Engineer: The site on the bacterial flagellar secretion chaperone FliS mixes greasy helical surfaces with charged side chains. How does a small binder cover the former while accommodating the latter?

The target sequence is: MATDTRARQYNHTSVHTADRGKLLLMVYDVAIGSLLDAQKSMNDKDFQQKGQHMDRALRAIAELRKSLDMEKGQEIARSLERLYEFMMHRMTEANFNNQADHLDVVVNILQDLRETWGQVVQQHASESPEQTAVAAPRAGFLA

Our starting minibinder is: MEDFFLIALLLFYSEEFFQKFRKLQKKKKNSLTAKMIEFIEKNEDEDPEEIWEEWEKESKKKKK

Modelled complex:
Amino acid sequence: MATDTRARQYNHTSVHTADRGKLLLMVYDVAIGSLLDAQKSMNDKDFQQKGQHMDRALRAIAELRKSLDMEKGQEIARSLERLYEFMMHRMTEANFNNQADHLDVVVNILQDLRETWGQVVQQHASESPEQTAVAAPRAGFLA
Amino acid sequence: MEDFFLIALLLFYSEEFFQKFRKLQKKKKNSLTAKMIEFIEKNEDEDPEEIWEEWEKESKKKKK
């Protein structure tokens, strides 16, 4: 009952901005983790697994690029789009040539972007009492 | 999984998130990300391979 109800509500309800932020960070984590795994596979000469890891990383970054809203994001959305395309080009070349060290800069950029988006999510959660909804009406109960 | 990613991301990028991101990114003007964005924009007429080559040259110069 409870598990099924929670799964249905998650699938059917509108995603709050904080929940959307968590999903964005998860996509960044997939991209970063997959790139690190691809680097390891390149160094181990496991090119079958390297291909799988690179594919997952490229798909994650492509989703980040596709999801940009150019009207709402204005100048920064265009900058991010170009950056994503630039990184994907580097990843494709590194993948084709098995150049694990060429991926370091991409990993570092993704980690920096993930950190910045994490700060955005954290700031939004602090400004949106919905994430701390039990604070005011239940203060006596919690205390 | 791929459908889950697409749906979630299409709902994410709100104006408030972009405004906050932009403000934080300006504070990080010396970050690798900020430097790379600036470099790409200064060289937007070049092919990505050429931009990467120039970036590598600049990085090696700083490491000396």

Analyst: All structures and binding effects here are computed, not measured. We compare each mutant with the reference, the best design so far. Mutations are always in the binder, and the residues they touch belong to FliS.

Engineer: Take F21L+E46L. Phe21 nestles among Ile76, Leu80, Leu113 and Trp117; Glu46, in a loop, has no lasting partner.

Analyst: A large predicted loss, with no reliable bound arrangement. Leucine may underfill the hydrophobic pocket, though either mutation could contribute.

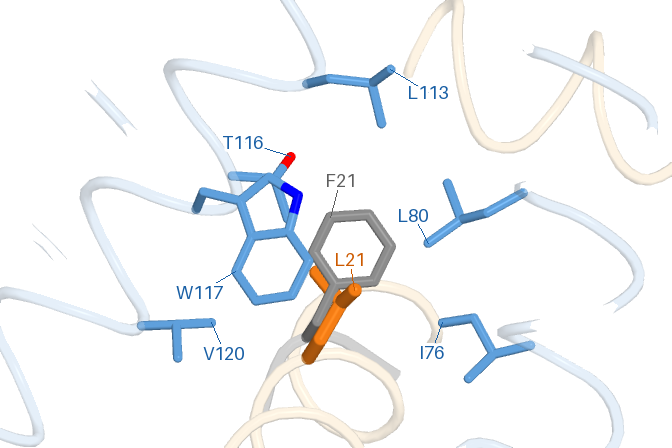
F21L, with the old side chain gray, the new one orange, and target residues including Ile76, Leu80 and Trp117 blue. Here and below, any dashes link polar atoms that lie close in one sampled model; only those that persist from model to model count as bonds in the text.

Engineer: What about Y13Q+F18P? Tyr13 lies against Ser67 and Leu68, Phe18 against Gly73, Ile76 and Ala77, and both reach Trp117.

Analyst: It is predicted to bind more weakly, and its placement is uncertain. Aromatic surface disappears, and proline may distort the binder's second helix.

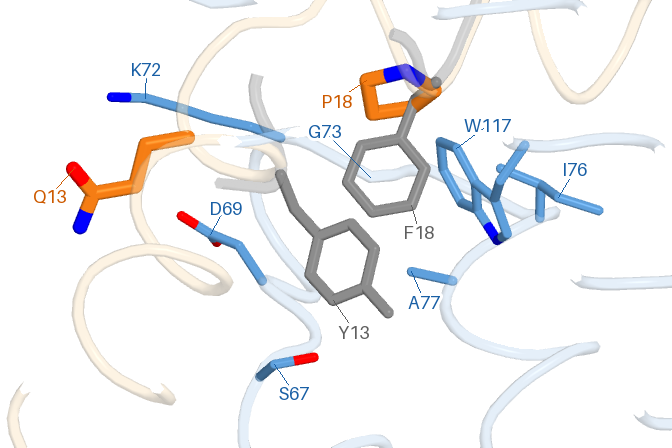
F18P and Y13Q near target Ser67, Ile76 and Trp117.

Engineer: L24D+E41Q? Binder Leu24 covers Thr116, Gln119 and Val120; Glu41 hydrogen-bonds to Ser79.

Analyst: This comes out far behind in the prediction, without a dependable pose. Burying aspartate's charge against valine would plausibly be costly.

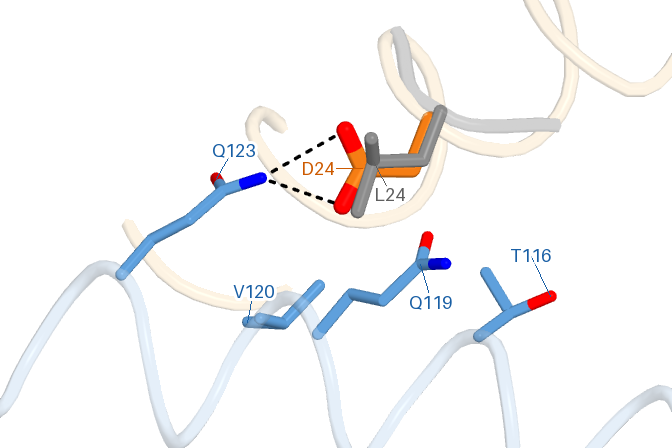
L24D beside target Thr116, Gln119 and Val120.

Engineer: In L11A+I51L, the old residues touch Arg20 and Phe86, respectively.

Analyst: That is a predicted gain, and it becomes the reference. Ala11 grazes Ser67, while Leu51 stays against Phe86. Less bulk may let the first helix settle differently, but neither mutation can claim the credit alone.

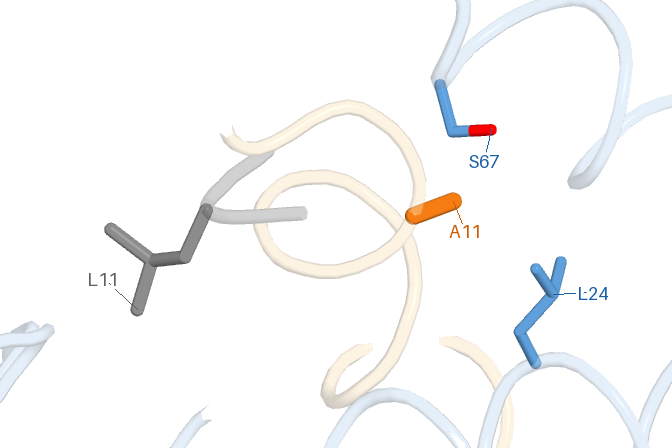
L11A near target Leu24 and Ser67, with the old binder overlaid on the new pose.

Engineer: F18L+T33K? Phe18 sits between Leu68, Ile76 and Trp117; Thr33 hydrogen-bonds to Asp112.

Analyst: It is predicted to bind much more weakly. Lys33 forms a salt bridge with Asp112, but binder Lys28 loses its own, and Leu18 retains only Ile76 and Trp117. Exchanging bridges apparently cannot offset thinner packing.

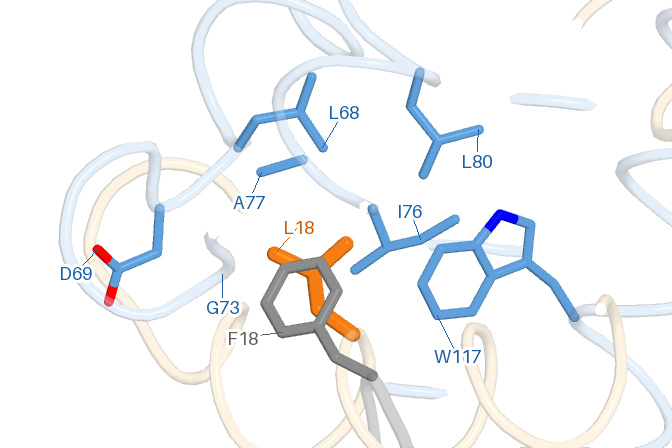
F18L among target Leu68, Ile76 and Trp117.

Engineer: F12M+P48I alters Phe12, which touches Trp117, and Pro48, which rests on His89.

Analyst: The prediction puts it behind. Ile48 adds Glu85 and Phe86, but Met12 finds no stable contact. A flexible chain may substitute poorly for a flat ring.

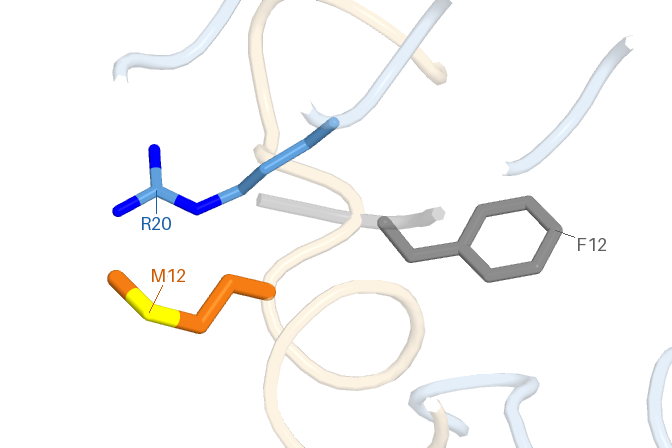
F12M near target Arg20, with the old binder superimposed on the new pose.

Engineer: And L10E+F17L? Leu10 meets Arg20; Phe17 meets Thr17, Val120 and His124.

Analyst: It is predicted to bind more tightly, so both mutations carry forward. Glu10 lies against Ser67, and Leu17 keeps Val120 and His124. Binder Leu6 and Leu9 pick up Lys66 and Leu23, suggesting a better-seated first helix.

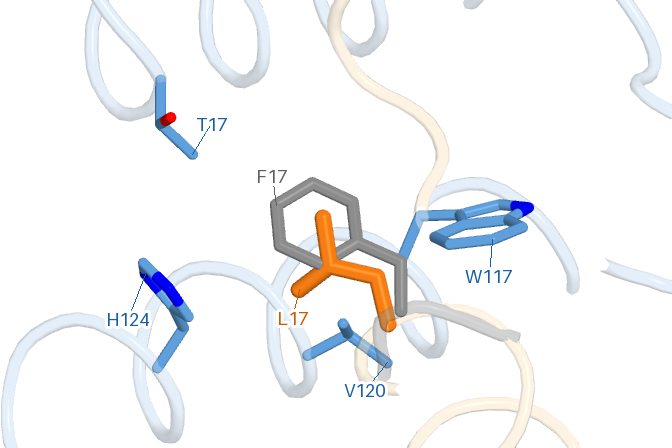
F17L beside target Thr17, Val120 and His124.

Engineer: F4I+K20A? Phe4 has no regular partner; Lys20 runs along Val120, Gln123 and His124 and pairs with Glu127.

Analyst: The prediction is essentially unchanged, and the reference stays. Ile4 remains unengaged, and Ala20 keeps only Val120. The salt bridge seems dispensable, perhaps because water competes for those charges.

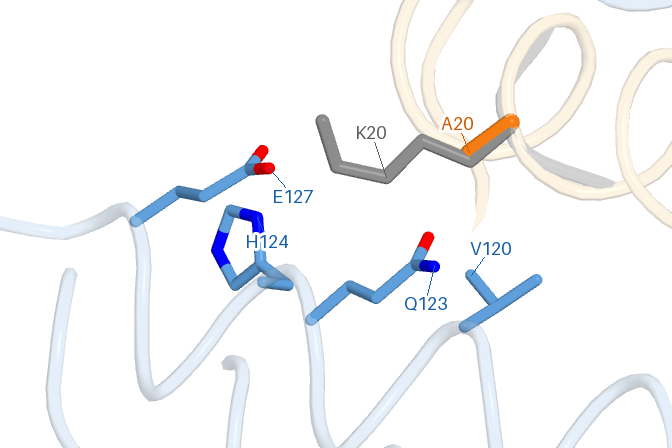
K20A near target Val120, His124 and Glu127.

Engineer: Consider E15W+L24Y. Glu15 touches Lys72; binder Leu24 spans Thr116, Gln119, Val120 and Gln123.

Analyst: A predicted loss. Trp15 only brushes Lys72. Tyr24 hydrogen-bonds to Gln123 but leaves Thr116, and binder Phe21 loses Val120. The larger ring may disturb neighboring packing.

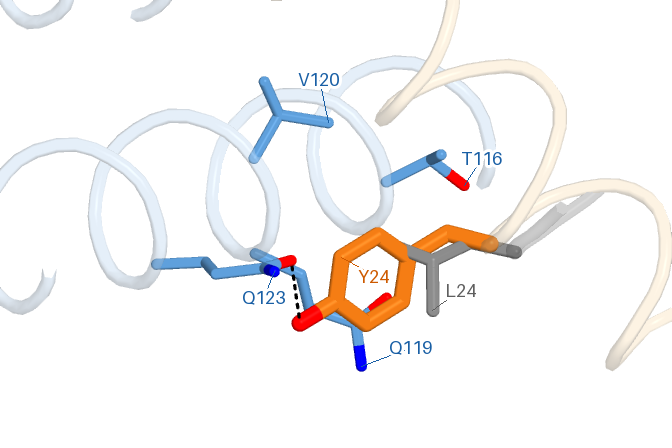
L24Y beside target Thr116, Val120 and Gln123.

Engineer: F12Y+P48Q? Phe12 now contacts Arg20, Gly21, Leu24, Trp117 and Val121 on FliS; Pro48 still meets His89.

Analyst: This mutant comes out behind in the prediction. Tyr12 gains Thr17 but loses Trp117, and Gln48 leaves His89. The hydroxyl may shift the ring within a mostly nonpolar pocket.

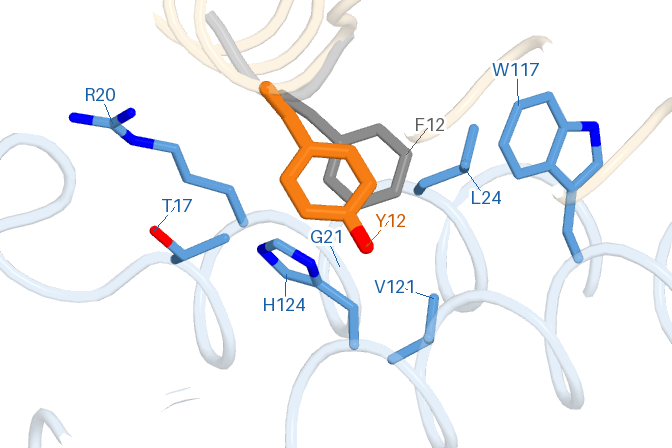
F12Y among target Thr17, Leu24 and Trp117.

Engineer: How about L17F+E49N? Leu17 lies on Val120 and His124, and Glu49 skims His89.

Analyst: It is predicted to bind more weakly, although Phe17 regains Thr17 and Asn49 settles against His89. The contacts don't explain this, but both comparisons of these residues at position 17 lean toward leucine.

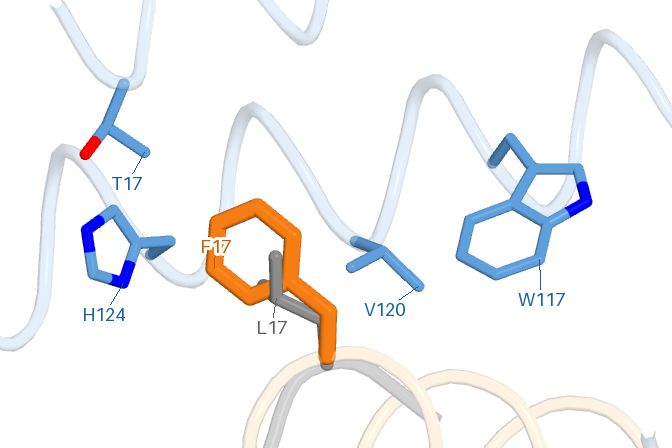
L17F near target Thr17, Val120 and His124.

Engineer: F12R+L17A changes Phe12, against Gly21 and Trp117, along with that same Leu17.

Analyst: The result is a predicted loss. Arg12 only grazes Lys72, Ala17 makes scant contact, and binder Leu6 and Leu9 shed partners. Removing hydrophobic support probably unseats the first helix.

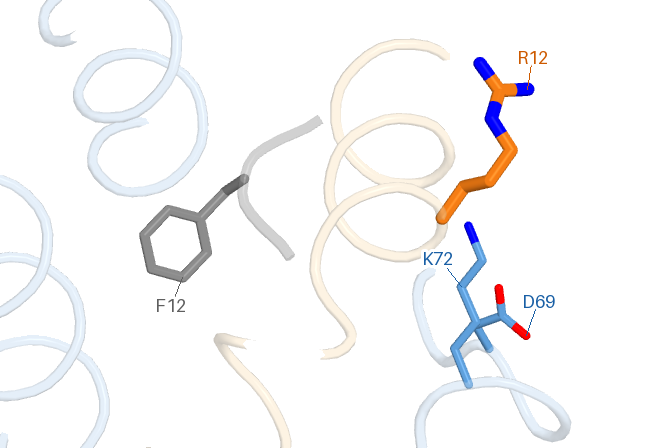
F12R near target Asp69 and Lys72, with the old binder laid over the new pose.

Engineer: F4S+F18L? Phe4 is unengaged, while Phe18 reaches from Leu68 across Ile76 to Trp117.

Analyst: It falls behind in the prediction. Ser4 has no steady partner either, and Leu18 holds only Trp117, making the missing ring at 18 the likelier cause.

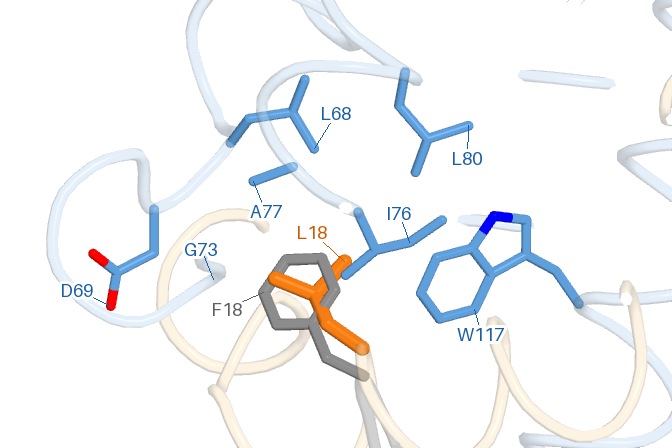
F18L near target Leu68, Ala77 and Trp117.

Engineer: F5L+F18H? Phe5 rests on Leu23, and Phe18 occupies that same pocket.

Analyst: This is predicted to bind more weakly. Leu5 moves to Val27; His18 keeps just Gly73 and Ile76. A smaller, polar ring seems not to replace phenylalanine.

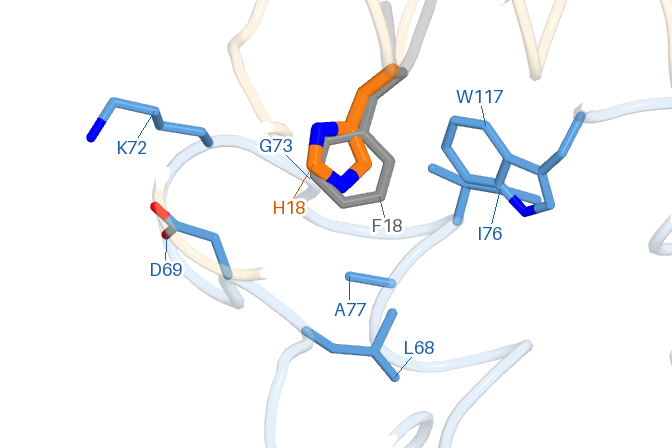
F18H among target Gly73, Ile76 and Trp117.

Engineer: Now F21I+K28M. Phe21 contacts Leu80, Leu113 and Trp117; Lys28 pairs with Asp112 and Glu115 and hydrogen-bonds to Thr116.

Analyst: The predicted loss is large, and no trustworthy pose emerges. Isoleucine may fit the pocket poorly, and methionine cannot reproduce lysine's polar bonds.

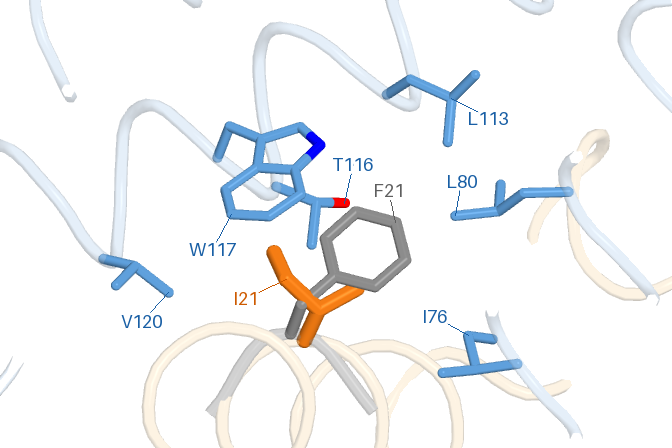
F21I near target Leu80, Leu113 and Trp117.

Engineer: Q25L+E56D? Gln25 lightly touches Asp112 and Thr116; Glu56 forms a salt bridge with Arg90.

Analyst: It comes out ahead in the prediction and becomes the reference. Leu25 brushes Ile76, and Asp56 preserves the bridge. Binder Thr33 gains a backbone hydrogen bond to Asp112, while Lys28 loses Glu115. These small shifts leave the cause unclear.

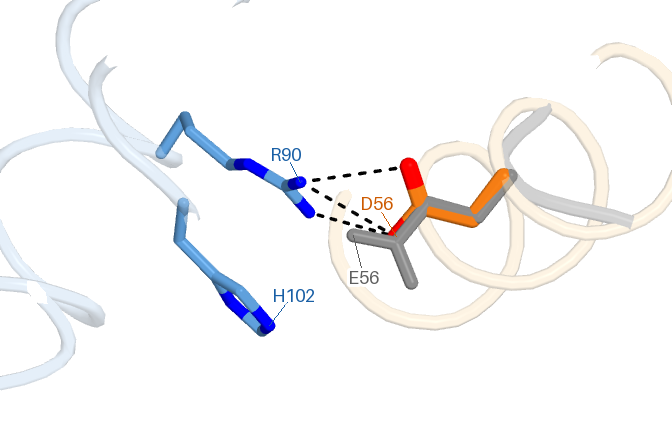
E56D beside target Arg90 and His102.

Engineer: Y13Q+F21L? Tyr13 touches Ser67, Leu68 and Trp117; Phe21 reaches Ile76, Leu80 and Leu113.

Analyst: It is predicted to bind more weakly. Gln13 hydrogen-bonds to Ser67 but abandons the hydrophobic partners. Leu21 keeps Thr116, Trp117 and Val120, yet seems too small to reach across the pocket.

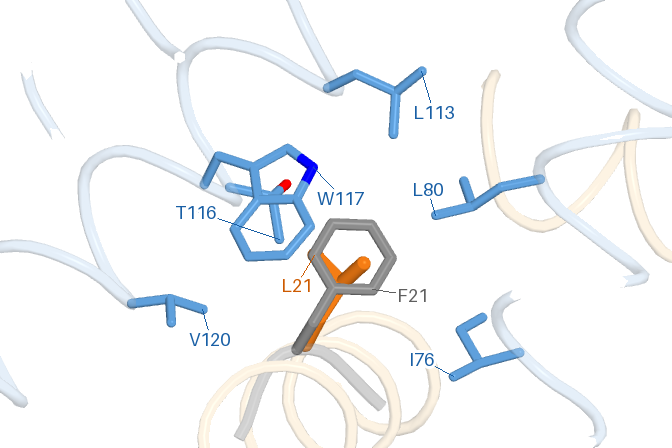
F21L among target Ile76, Leu80 and Trp117.

Engineer: S14G+T33A? Ser14 skims Lys72; Thr33 touches Leu113 and bonds to Asp112 through both side chain and backbone.

Analyst: A predicted loss. Gly14 still skims Lys72, and Ala33 keeps the backbone bond but lacks the hydroxyl. That missing bond, or glycine's flexibility, may be responsible.

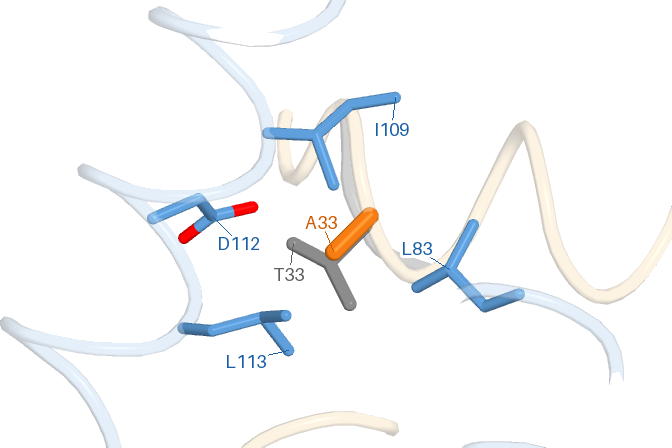
T33A beside target Asp112 and Leu113.

Engineer: F18V+K28R? Phe18 spans Leu68 to Trp117, and Lys28 now hydrogen-bonds to Thr116 and Gln119.

Analyst: The prediction places it behind. Arg28 forms salt bridges with Asp112 and Glu115, but Val18 hardly reaches Gly73, Ile76 and Trp117. Again, charge pairing apparently fails to compensate for an underfilled pocket.

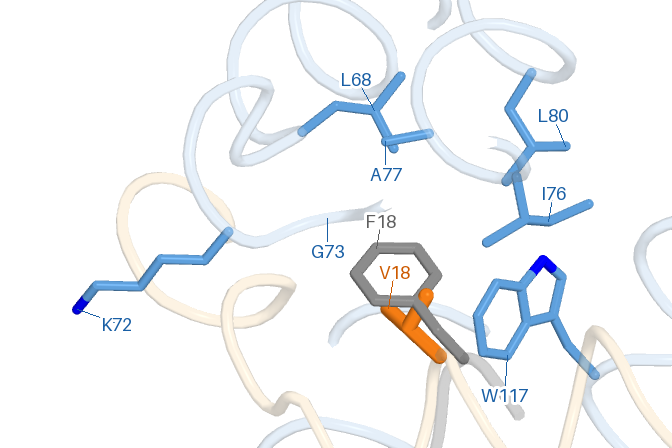
F18V near target Gly73, Ile76 and Trp117.

Engineer: Which design is best overall?

Analyst: The one carrying L10E+L11A+F17L+Q25L+I51L+E56D, predicted to bind far more tightly than the start, with a confidently modelled interface.

Its sequence is: MEDFFLIALEAFYSEELFQKFRKLLKKKKNSLTAKMIEFIEKNEDEDPEELWEEWDKESKKKKK

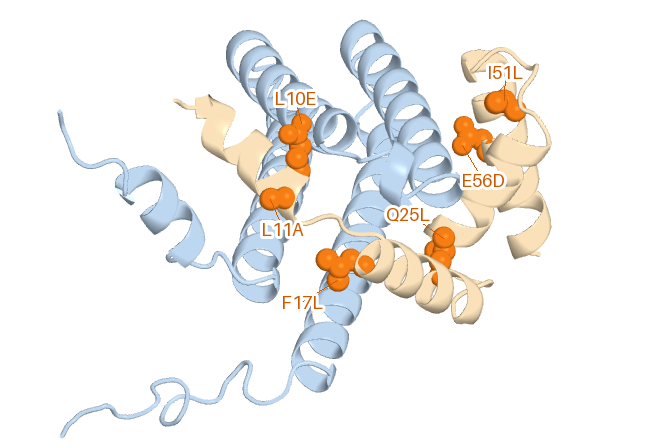
The final complex, with the target pale blue, the binder pale orange and side chains differing from the start as orange spheres.

Engineer: So what does FliS want from a binder?

Analyst: The predictions favor an aromatic cluster around target Trp117, made of binder Phe12, Tyr13, Phe18 and Phe21. Beside it, they favor leucines at binder positions 17 and 24 against Val120, and Thr33's hydroxyl toward Asp112. In the model, binder Met36, Ile40 and Trp52 also cover target Phe86, though they go untested, and Asp56 pairs with Arg90.

Because mutations come in pairs, these individual preferences remain inferences. The predictions argue against shrinking the aromatic anchors, putting polar groups into their pockets, or trading close hydrophobic packing for a new salt bridge or hydrogen bond.